User: Which surface does this nanobody cover on its target, a cupin type-2 domain-containing protein from leotiomyceta?

Target: MSSSAKPTYGGYNKNAPLPGLEILYKHKLQNTPGKSILGLRVDFPPGGDTPPHSHHGASVSVVVLAGKVFNKMNDEPIEIFETNGSFYESPTCKHKVSANVSDSEPATILATMIMETEKLEKLLENGPFGLVDVEEEYR

Starting nanobody: QVQLQESGGGLVQPGGSLRLSCAASGTISNFWRMGWYRQAPGKERELVASIFFDGSLNYAESVEGRFTISRDNVKNTLYLQMNSLKPEDTAMYYCRDGTGGSWGQGTQVTVSS

A model of the two together, with the target as the first chain:
Amino acid sequence: MSSSAKPTYGGYNKNAPLPGLEILYKHKLQNTPGKSILGLRVDFPPGGDTPPHSHHGASVSVVVLAGKVFNKMNDEPIEIFETNGSFYESPTCKHKVSANVSDSEPATILATMIMETEKLEKLLENGPFGLVDVEEEYR
Amino acid sequence: QVQLQESGGGLVQPGGSLRLSCAASGTISNFWRMGWYRQAPGKERELVASIFFDGSLNYAESVEGRFTISRDNVKNTLYLQMNSLKPEDTAMYYCRDGTGGSWGQGTQVTVSS
């Protein structure tokens, strides 16, 4: 349990390493016709930071698998989530902060995404990075 | 692990041109972003130009209109065409993917009259 000042997020650094993305599973949902579910493992290296982005209208459920992450959605306050911590990103969510808290240790999250099957397949034509709609000014 | 090797640097007079190359051992279309960075003596490393997985491009304001980034997916090579070079472009130039891999040794560009 931390006994000192909480880590603070200093803003997006364009030189920070981007996270690795790996699709762990993808299925067509049998009880929700026309929709698919996809599990995306996000591997933050030390100091890793994802630029502000959205998810193309997907519902996204996130659980932290290891380490600690900063998270800011829309105009909500920045929060820190630790292992087993979870949060939900609505289809219109702007994910303004998604970053590793640590400059020395990695962090890992699982993002489970649900969206229209055909849209998902089109986004994946260029691999998992197509799942993340990075805001224009951070490209 | 993808290995990156920079080449093409050298000594050039102001107004000259150089073409930098970055050979990759793996498929460069599997990265978020491939980019060229530079570091002048006593300064921090800065992003000079980048290309995103979807083809979109970004240039530092100081080089826009003079530098052109491109890639050849068949040769797995990233290029930086540098025209109208200025003394302020003198730096060690590095290519890098966006996943935070190790920096290579870089290639020196020196612009002096």

Reply: It covers a hydrophobic patch formed by the target's Leu18, Leu21, Phe129, Val132 and Val134, with the terminal Arg139 alongside. The binder's Trp32 in CDR1 and Phe52 and Phe53 in CDR2 lie against this patch, while its Asp54 forms a salt bridge with Arg139. Numbering is sequential along each chain. All structures and binding outcomes here are predictions, with no affinity measurements behind them.

User: What happens to binding with serine in place of Asn58?

Reply: Predicted binding stays put. This CDR2 position trades packing against the target's Arg139 for a hydrogen bond to its backbone. The binder's Arg33 gains contact with target Leu18, but Phe52 loses target Val134, so the changes may cancel. The starting design remains the running best.

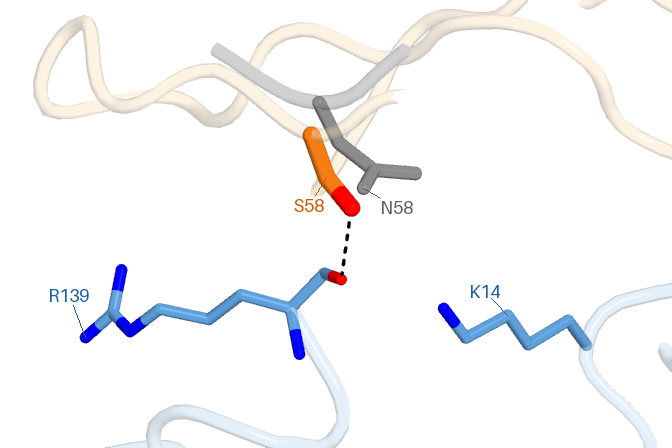
Serine in place of Asn58 near target Lys14 and Arg139, with the old side chain gray, the new one orange and target residues blue. Dashes in these pictures mark polar contacts in a single prediction; the discussion ignores those that don't recur across predictions.

User: Is tryptophan in place of Phe52 enhancing, neutral or detrimental?

Reply: Enhancing, by prediction. Both rings pack against the target's Val134 and Arg139, but the larger indole probably covers them more fully. The binder's Arg33 also reaches target Leu18. This variant becomes the running best.

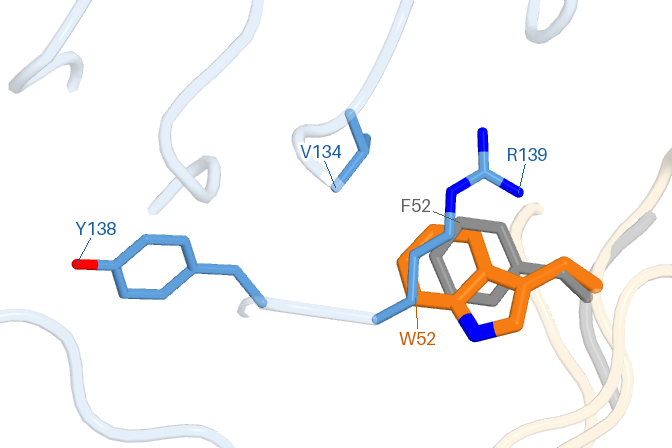
Tryptophan in place of Phe52, with target Val134, Tyr138 and Arg139.

User: How does phenylalanine in place of Trp32 affect the favourability of binding?

Reply: The computed favourability goes down. Tryptophan touches the target's Leu18, Leu21, Phe129 and Val132 and hydrogen-bonds to the Pro19 backbone. Phenylalanine picks up Val134, but loses Leu21 and has no ring NH to make that bond. Trp32 stays.

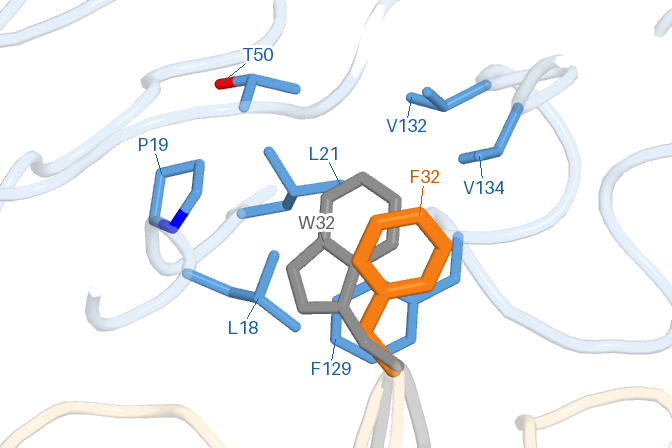
Phenylalanine in place of Trp32, among target Leu18, Pro19, Leu21, Phe129, Val132 and Val134.

User: With Trp52 present, does serine in place of Asn58 improve on the running best?

Reply: Yes, a predicted improvement. Serine again bonds to the backbone of target Arg139, and now the binder's framework Leu47 meets target Lys14 and Asn15. Trp32 swaps its bond to target Pro19 for packing, and Arg33 loses a bond to target Lys14. The smaller residue may let the binder settle differently when Trp52 is present. Ser58 is carried forward.

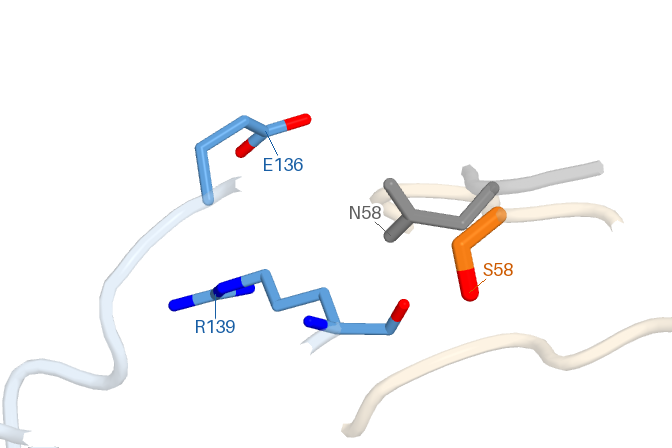
Serine in place of Asn58, with target Glu136 and Arg139.

User: Would tyrosines in place of both Asn30 and Phe53 be a step backward?

Reply: Yes, modelled binding worsens. In CDR1, Asn30 only grazes the target's Phe129, whereas Tyr30 lies against Asn126, Gly127 and Phe129. Tyr53 leaves Asn126 and bonds to the target backbone at Val132 and Val134, while Leu47 loses its packing on target Lys14. Burying hydroxyls may cost more than the new bonds repay, but neither mutation can be blamed separately. Both are dropped.

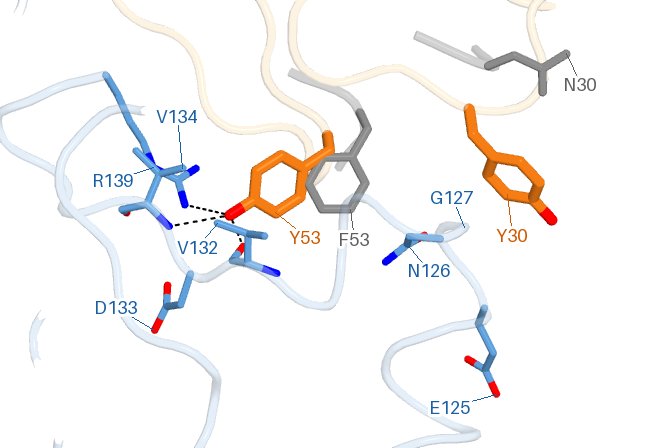
Tyrosines in place of Asn30 and Phe53, with target Asn126, Gly127, Val132 and Val134.

User: What happens with leucine in place of Trp52 and glutamate in place of Gly98?

Reply: Predicted binding falls sharply, and the binder has no reliable placement, so new contacts cannot be read. In the running best, Trp52 covers the target's Leu18, Val134 and Arg139, and Gly98 in CDR3 bonds backbone to backbone with Leu18. Losing the ring or putting a charge by that leucine could each hurt. Neither is kept.

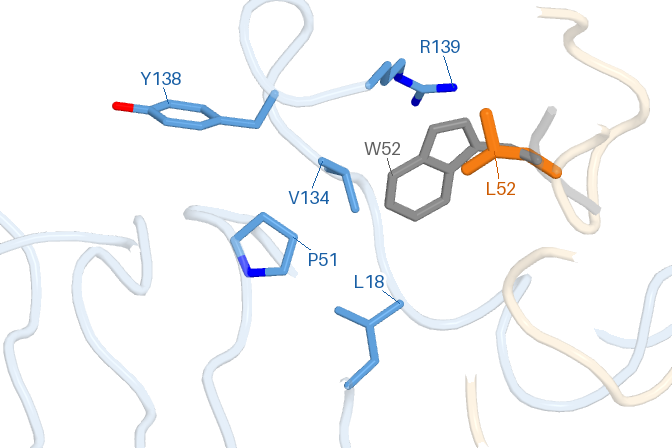
Leucine in place of Trp52, with target Leu18, Val134, Tyr138 and Arg139.

User: How would you classify proline in place of Arg33 with tyrosine in place of Phe53?

Reply: Strongly detrimental in the prediction, again without a trustworthy bound structure. Arg33 had rested on the target's Leu18, and Phe53 on Asn126, Phe129 and Gly130. Proline might distort the backbone next to Trp32, though its effect is not isolated. The running best stands.

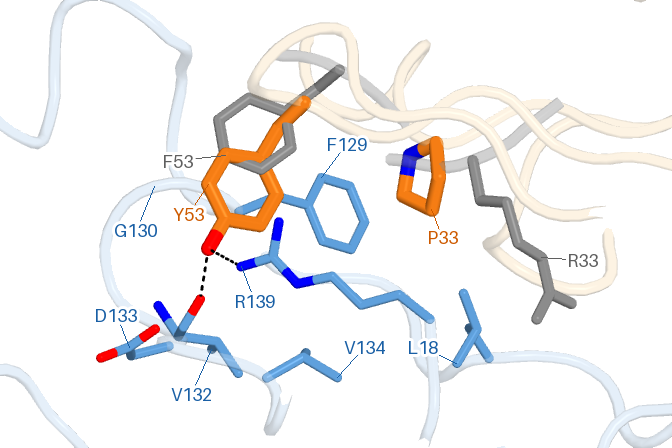
Proline in place of Arg33 and tyrosine in place of Phe53, with target Leu18, Phe129, Gly130 and Val132.

User: Now that Ser58 is in, how does phenylalanine in place of Trp32 affect binding?

Reply: Predicted affinity goes down. The smaller ring gains the target's Val134 but gives up Pro19 and Leu21, and Trp52 loses target Leu18. Tryptophan makes no bond to Pro19 in this running best, which suggests that its breadth matters in itself. It is retained.

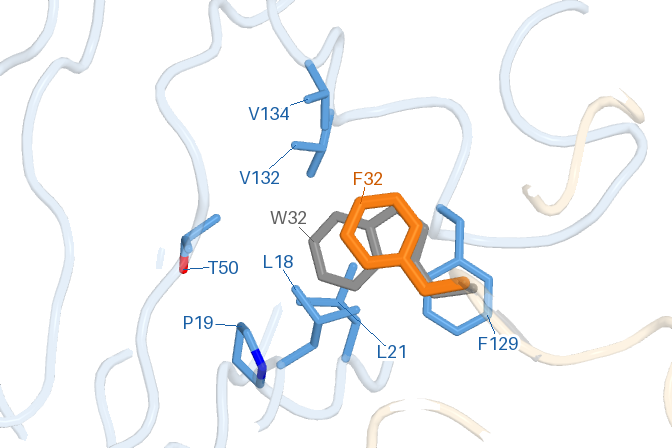
Phenylalanine in place of Trp32, with target Leu18, Pro19, Leu21, Phe129, Val132 and Val134.

User: Is arginine in place of Gly98 an improvement?

Reply: No, it is predicted to be a large step backward. Arginine packs against the target's Leu18, but glycine's backbone bond to that residue disappears. The long side chain may lack room in these surroundings, pushing the backbones out of alignment. Gly98 stays for this design.

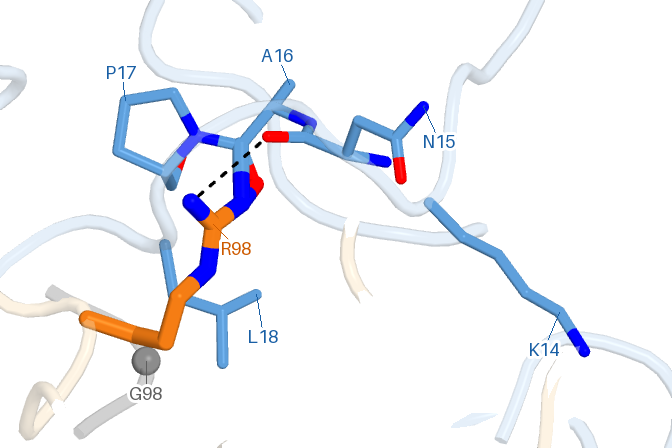
Arginine in place of Gly98, beside the target loop from Lys14 to Leu18.

User: Would alanine in place of Arg33, together with arginine in place of Gly98, be a step backward?

Reply: No, a large predicted step forward. Ala33 only brushes the target's Leu18, while Arg98 takes up the packing there and keeps the backbone bond. The binder's Tyr37, Arg96 and Gly100 gain bonds to the target backbone at Lys14, Asn15 and Leu18 respectively, although Leu47 loses its bond to Asn15.

Since Arg98 alone fares badly, shortening residue 33 probably relieves crowding or repulsion between the arginines. Alanine is not tested alone, and the pair joins the running best.

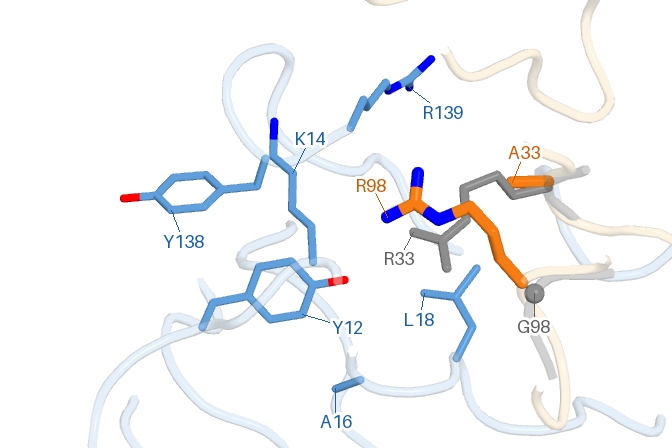
Alanine in place of Arg33 and arginine in place of Gly98, with target Tyr12, Lys14, Leu18 and Tyr138.

User: What happens with phenylalanine in place of Ser56 and glutamine in place of Arg98?

Reply: Computed binding decreases. In CDR2, serine's hydrogen bond to the target's Arg139 gives way to ring packing on Glu136 and Arg139, and Ser58 stops packing on Arg139. Gln98 preserves arginine's contacts with target Leu18. The lost bond is a plausible cause, but so is the lost charge at 98. Neither mutation is adopted.

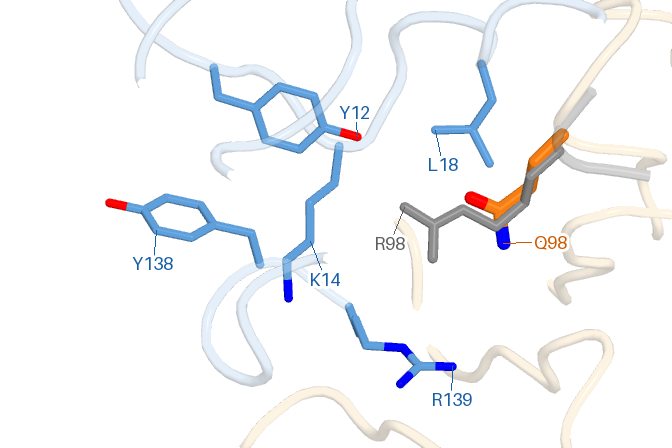
Glutamine in place of Arg98, with target Tyr12, Lys14, Leu18 and Tyr138.

User: Is tryptophan in place of Phe53 enhancing, neutral or detrimental?

Reply: About neutral, as modelled. The indole still rests on the target's helical Phe129 and Gly130 but loses Asn126. Extra bulk apparently finds little more to cover, so Phe53 stays.

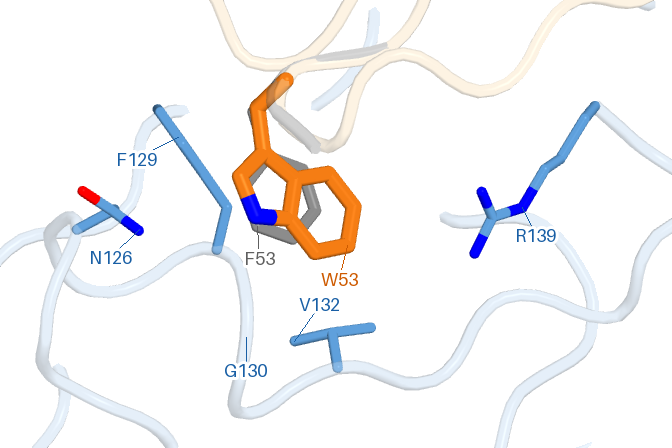
Tryptophan in place of Phe53, with target Asn126, Phe129 and Gly130.

User: How is favourability affected by tryptophan in place of Arg98?

Reply: It drops steeply in the prediction. Tryptophan keeps both the packing and the backbone bond with target Leu18, yet the framework's Tyr37 loses target Lys14 and Asn15. Arg96 gains packing on Asn15, and Trp32 trades packing on target Pro19 for a bond. A rigid ring may disturb the fit along this loop, though the contacts do not fully explain so large a loss. Arg98 remains.

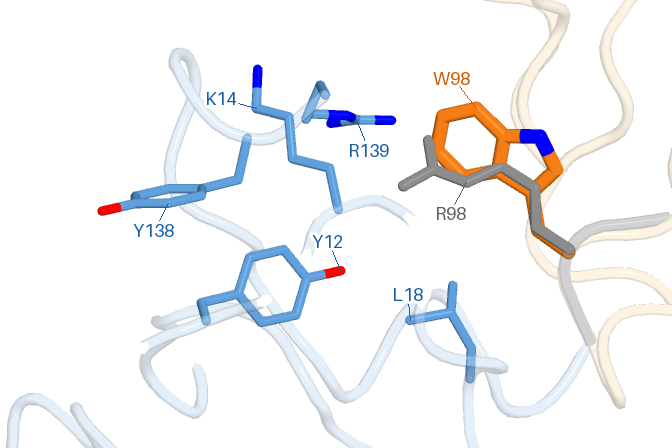
Tryptophan in place of Arg98, with target Tyr12, Lys14, Leu18 and Tyr138.

User: Does histidine in place of Ser56 with asparagine in place of Thr99 improve on the running best?

Reply: No, a predicted step backward. His56 packs on the target's Glu136 and Arg139 without serine's hydrogen bond. In CDR3, Thr99 only skims target Leu18 to Gly20, whereas Asn99 bonds to the Leu18 backbone. Leu47 regains its bond to target Asn15, but Tyr37 loses Lys14 and Asn15, and Phe53 loses Asn126. Bulk at 56 again accompanies a decline, although never as the sole mutation. Both are discarded.

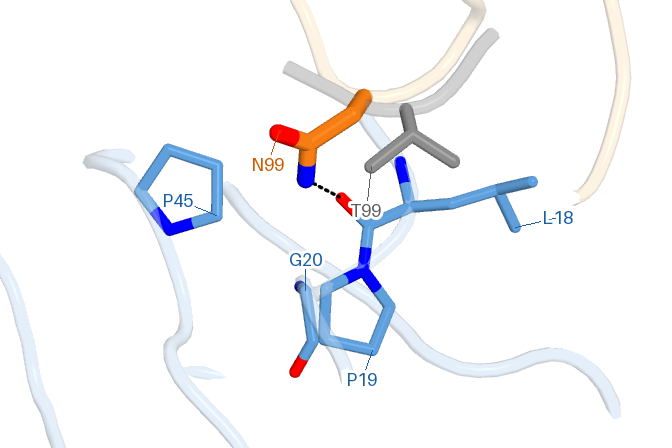
Asparagine in place of Thr99, with target Leu18, Pro19 and Gly20.

User: Would isoleucine in place of Phe53 be a step backward?

Reply: No, the prediction is more like standing still. Isoleucine loses the target's Asn126 and Gly130 but keeps Phe129. Together with the tryptophan variant, this suggests that nonpolar contact with Phe129 is what counts here. The running best is unchanged.

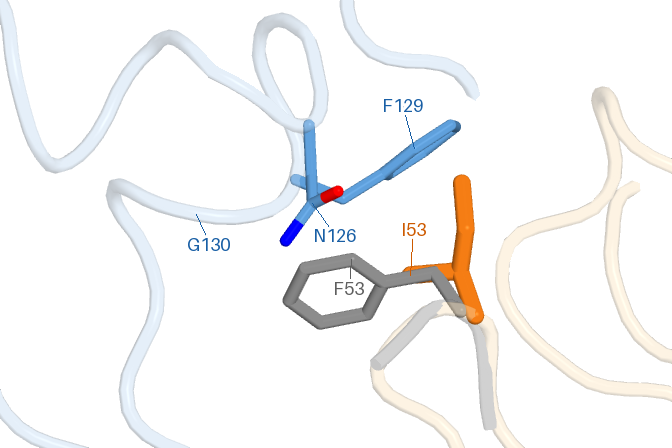
Isoleucine in place of Phe53, with target Asn126, Phe129 and Gly130.

User: What happens with aspartate in place of Gly100?

Reply: Expected binding stays about level. Glycine's backbone bond to the target's Leu18 is lost, and aspartate only grazes Pro17. The binder's Thr99 now packs on Leu18, which may compensate. Gly100 is kept.

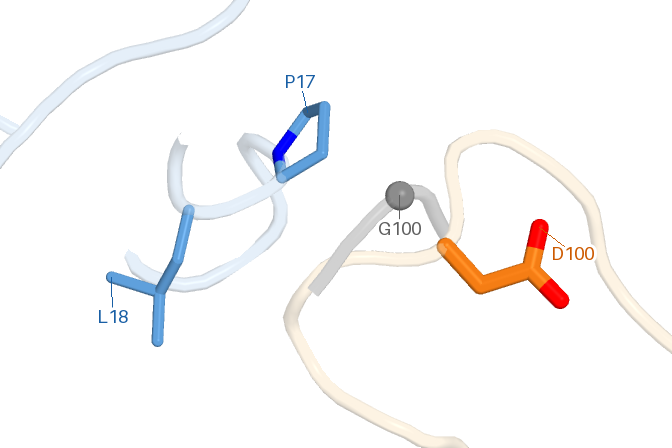
Aspartate in place of Gly100, with target Pro17 and Leu18.

User: How would you classify phenylalanine in place of Arg96?

Reply: Detrimental, by prediction. This CDR3 arginine hydrogen-bonds to the backbone of target Asn15, while phenylalanine cannot donate such a bond and makes no lasting target contact. A new bond from Arg98 to target Tyr12 apparently does not make up for it, so Arg96 stays.

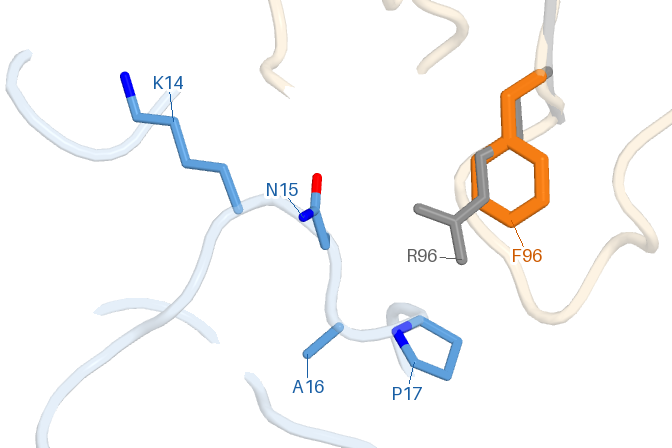
Phenylalanine in place of Arg96, beside the target loop from Lys14 to Pro17.

User: Which design is best overall?

Reply: The one carrying Ala33, Trp52, Ser58 and Arg98. It is predicted to bind far better than the starting nanobody, with a confidently modelled interface.

Final sequence: QVQLQESGGGLVQPGGSLRLSCAASGTISNFWAMGWYRQAPGKERELVASIWFDGSLSYAESVEGRFTISRDNVKNTLYLQMNSLKPEDTAMYYCRDRTGGSWGQGTQVTVSS

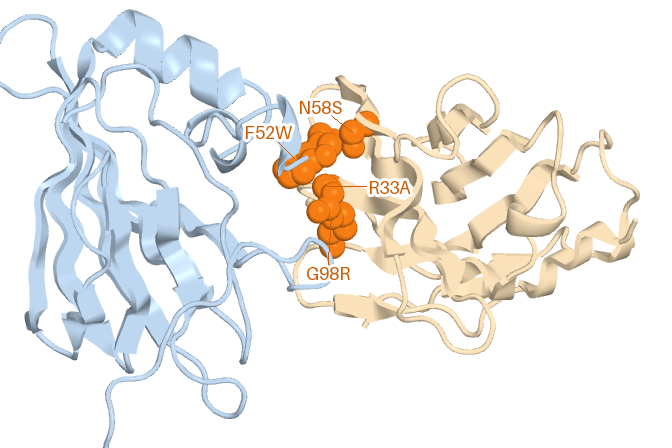
The whole final complex, with the target pale blue, the binder pale orange and side chains that differ from the start as orange spheres.

User: What does this target want from a binder?

Reply: The predictions favor broad aromatic cover of its hydrophobic patch, with binder Trp32 over target Leu18, Leu21, Phe129 and Val132, and Trp52 over Leu18, Val134 and Arg139. Binder position 53 tolerates phenylalanine, tryptophan or isoleucine against target Phe129. Around the target's Arg139, the favored design has a salt bridge from Asp54 and small hydrogen-bonding serines at 56 and 58.

Along the target loop from Lys14 to Leu18, the predictions favor backbone hydrogen bonds, supplied by the binder's framework Tyr37 and Arg45 and by Arg96, Arg98 and the more dispensable Gly100. Arg98 pays off when paired with the small Ala33.

They argue against arginines at both 33 and 98, a smaller ring at 32, tryptophan at 98 and phenylalanine at 96. Bulky residues at 56, proline at 33, tyrosine at 30 or 53, leucine at 52 and glutamate at 98 also look unpromising, though each appears only alongside another mutation.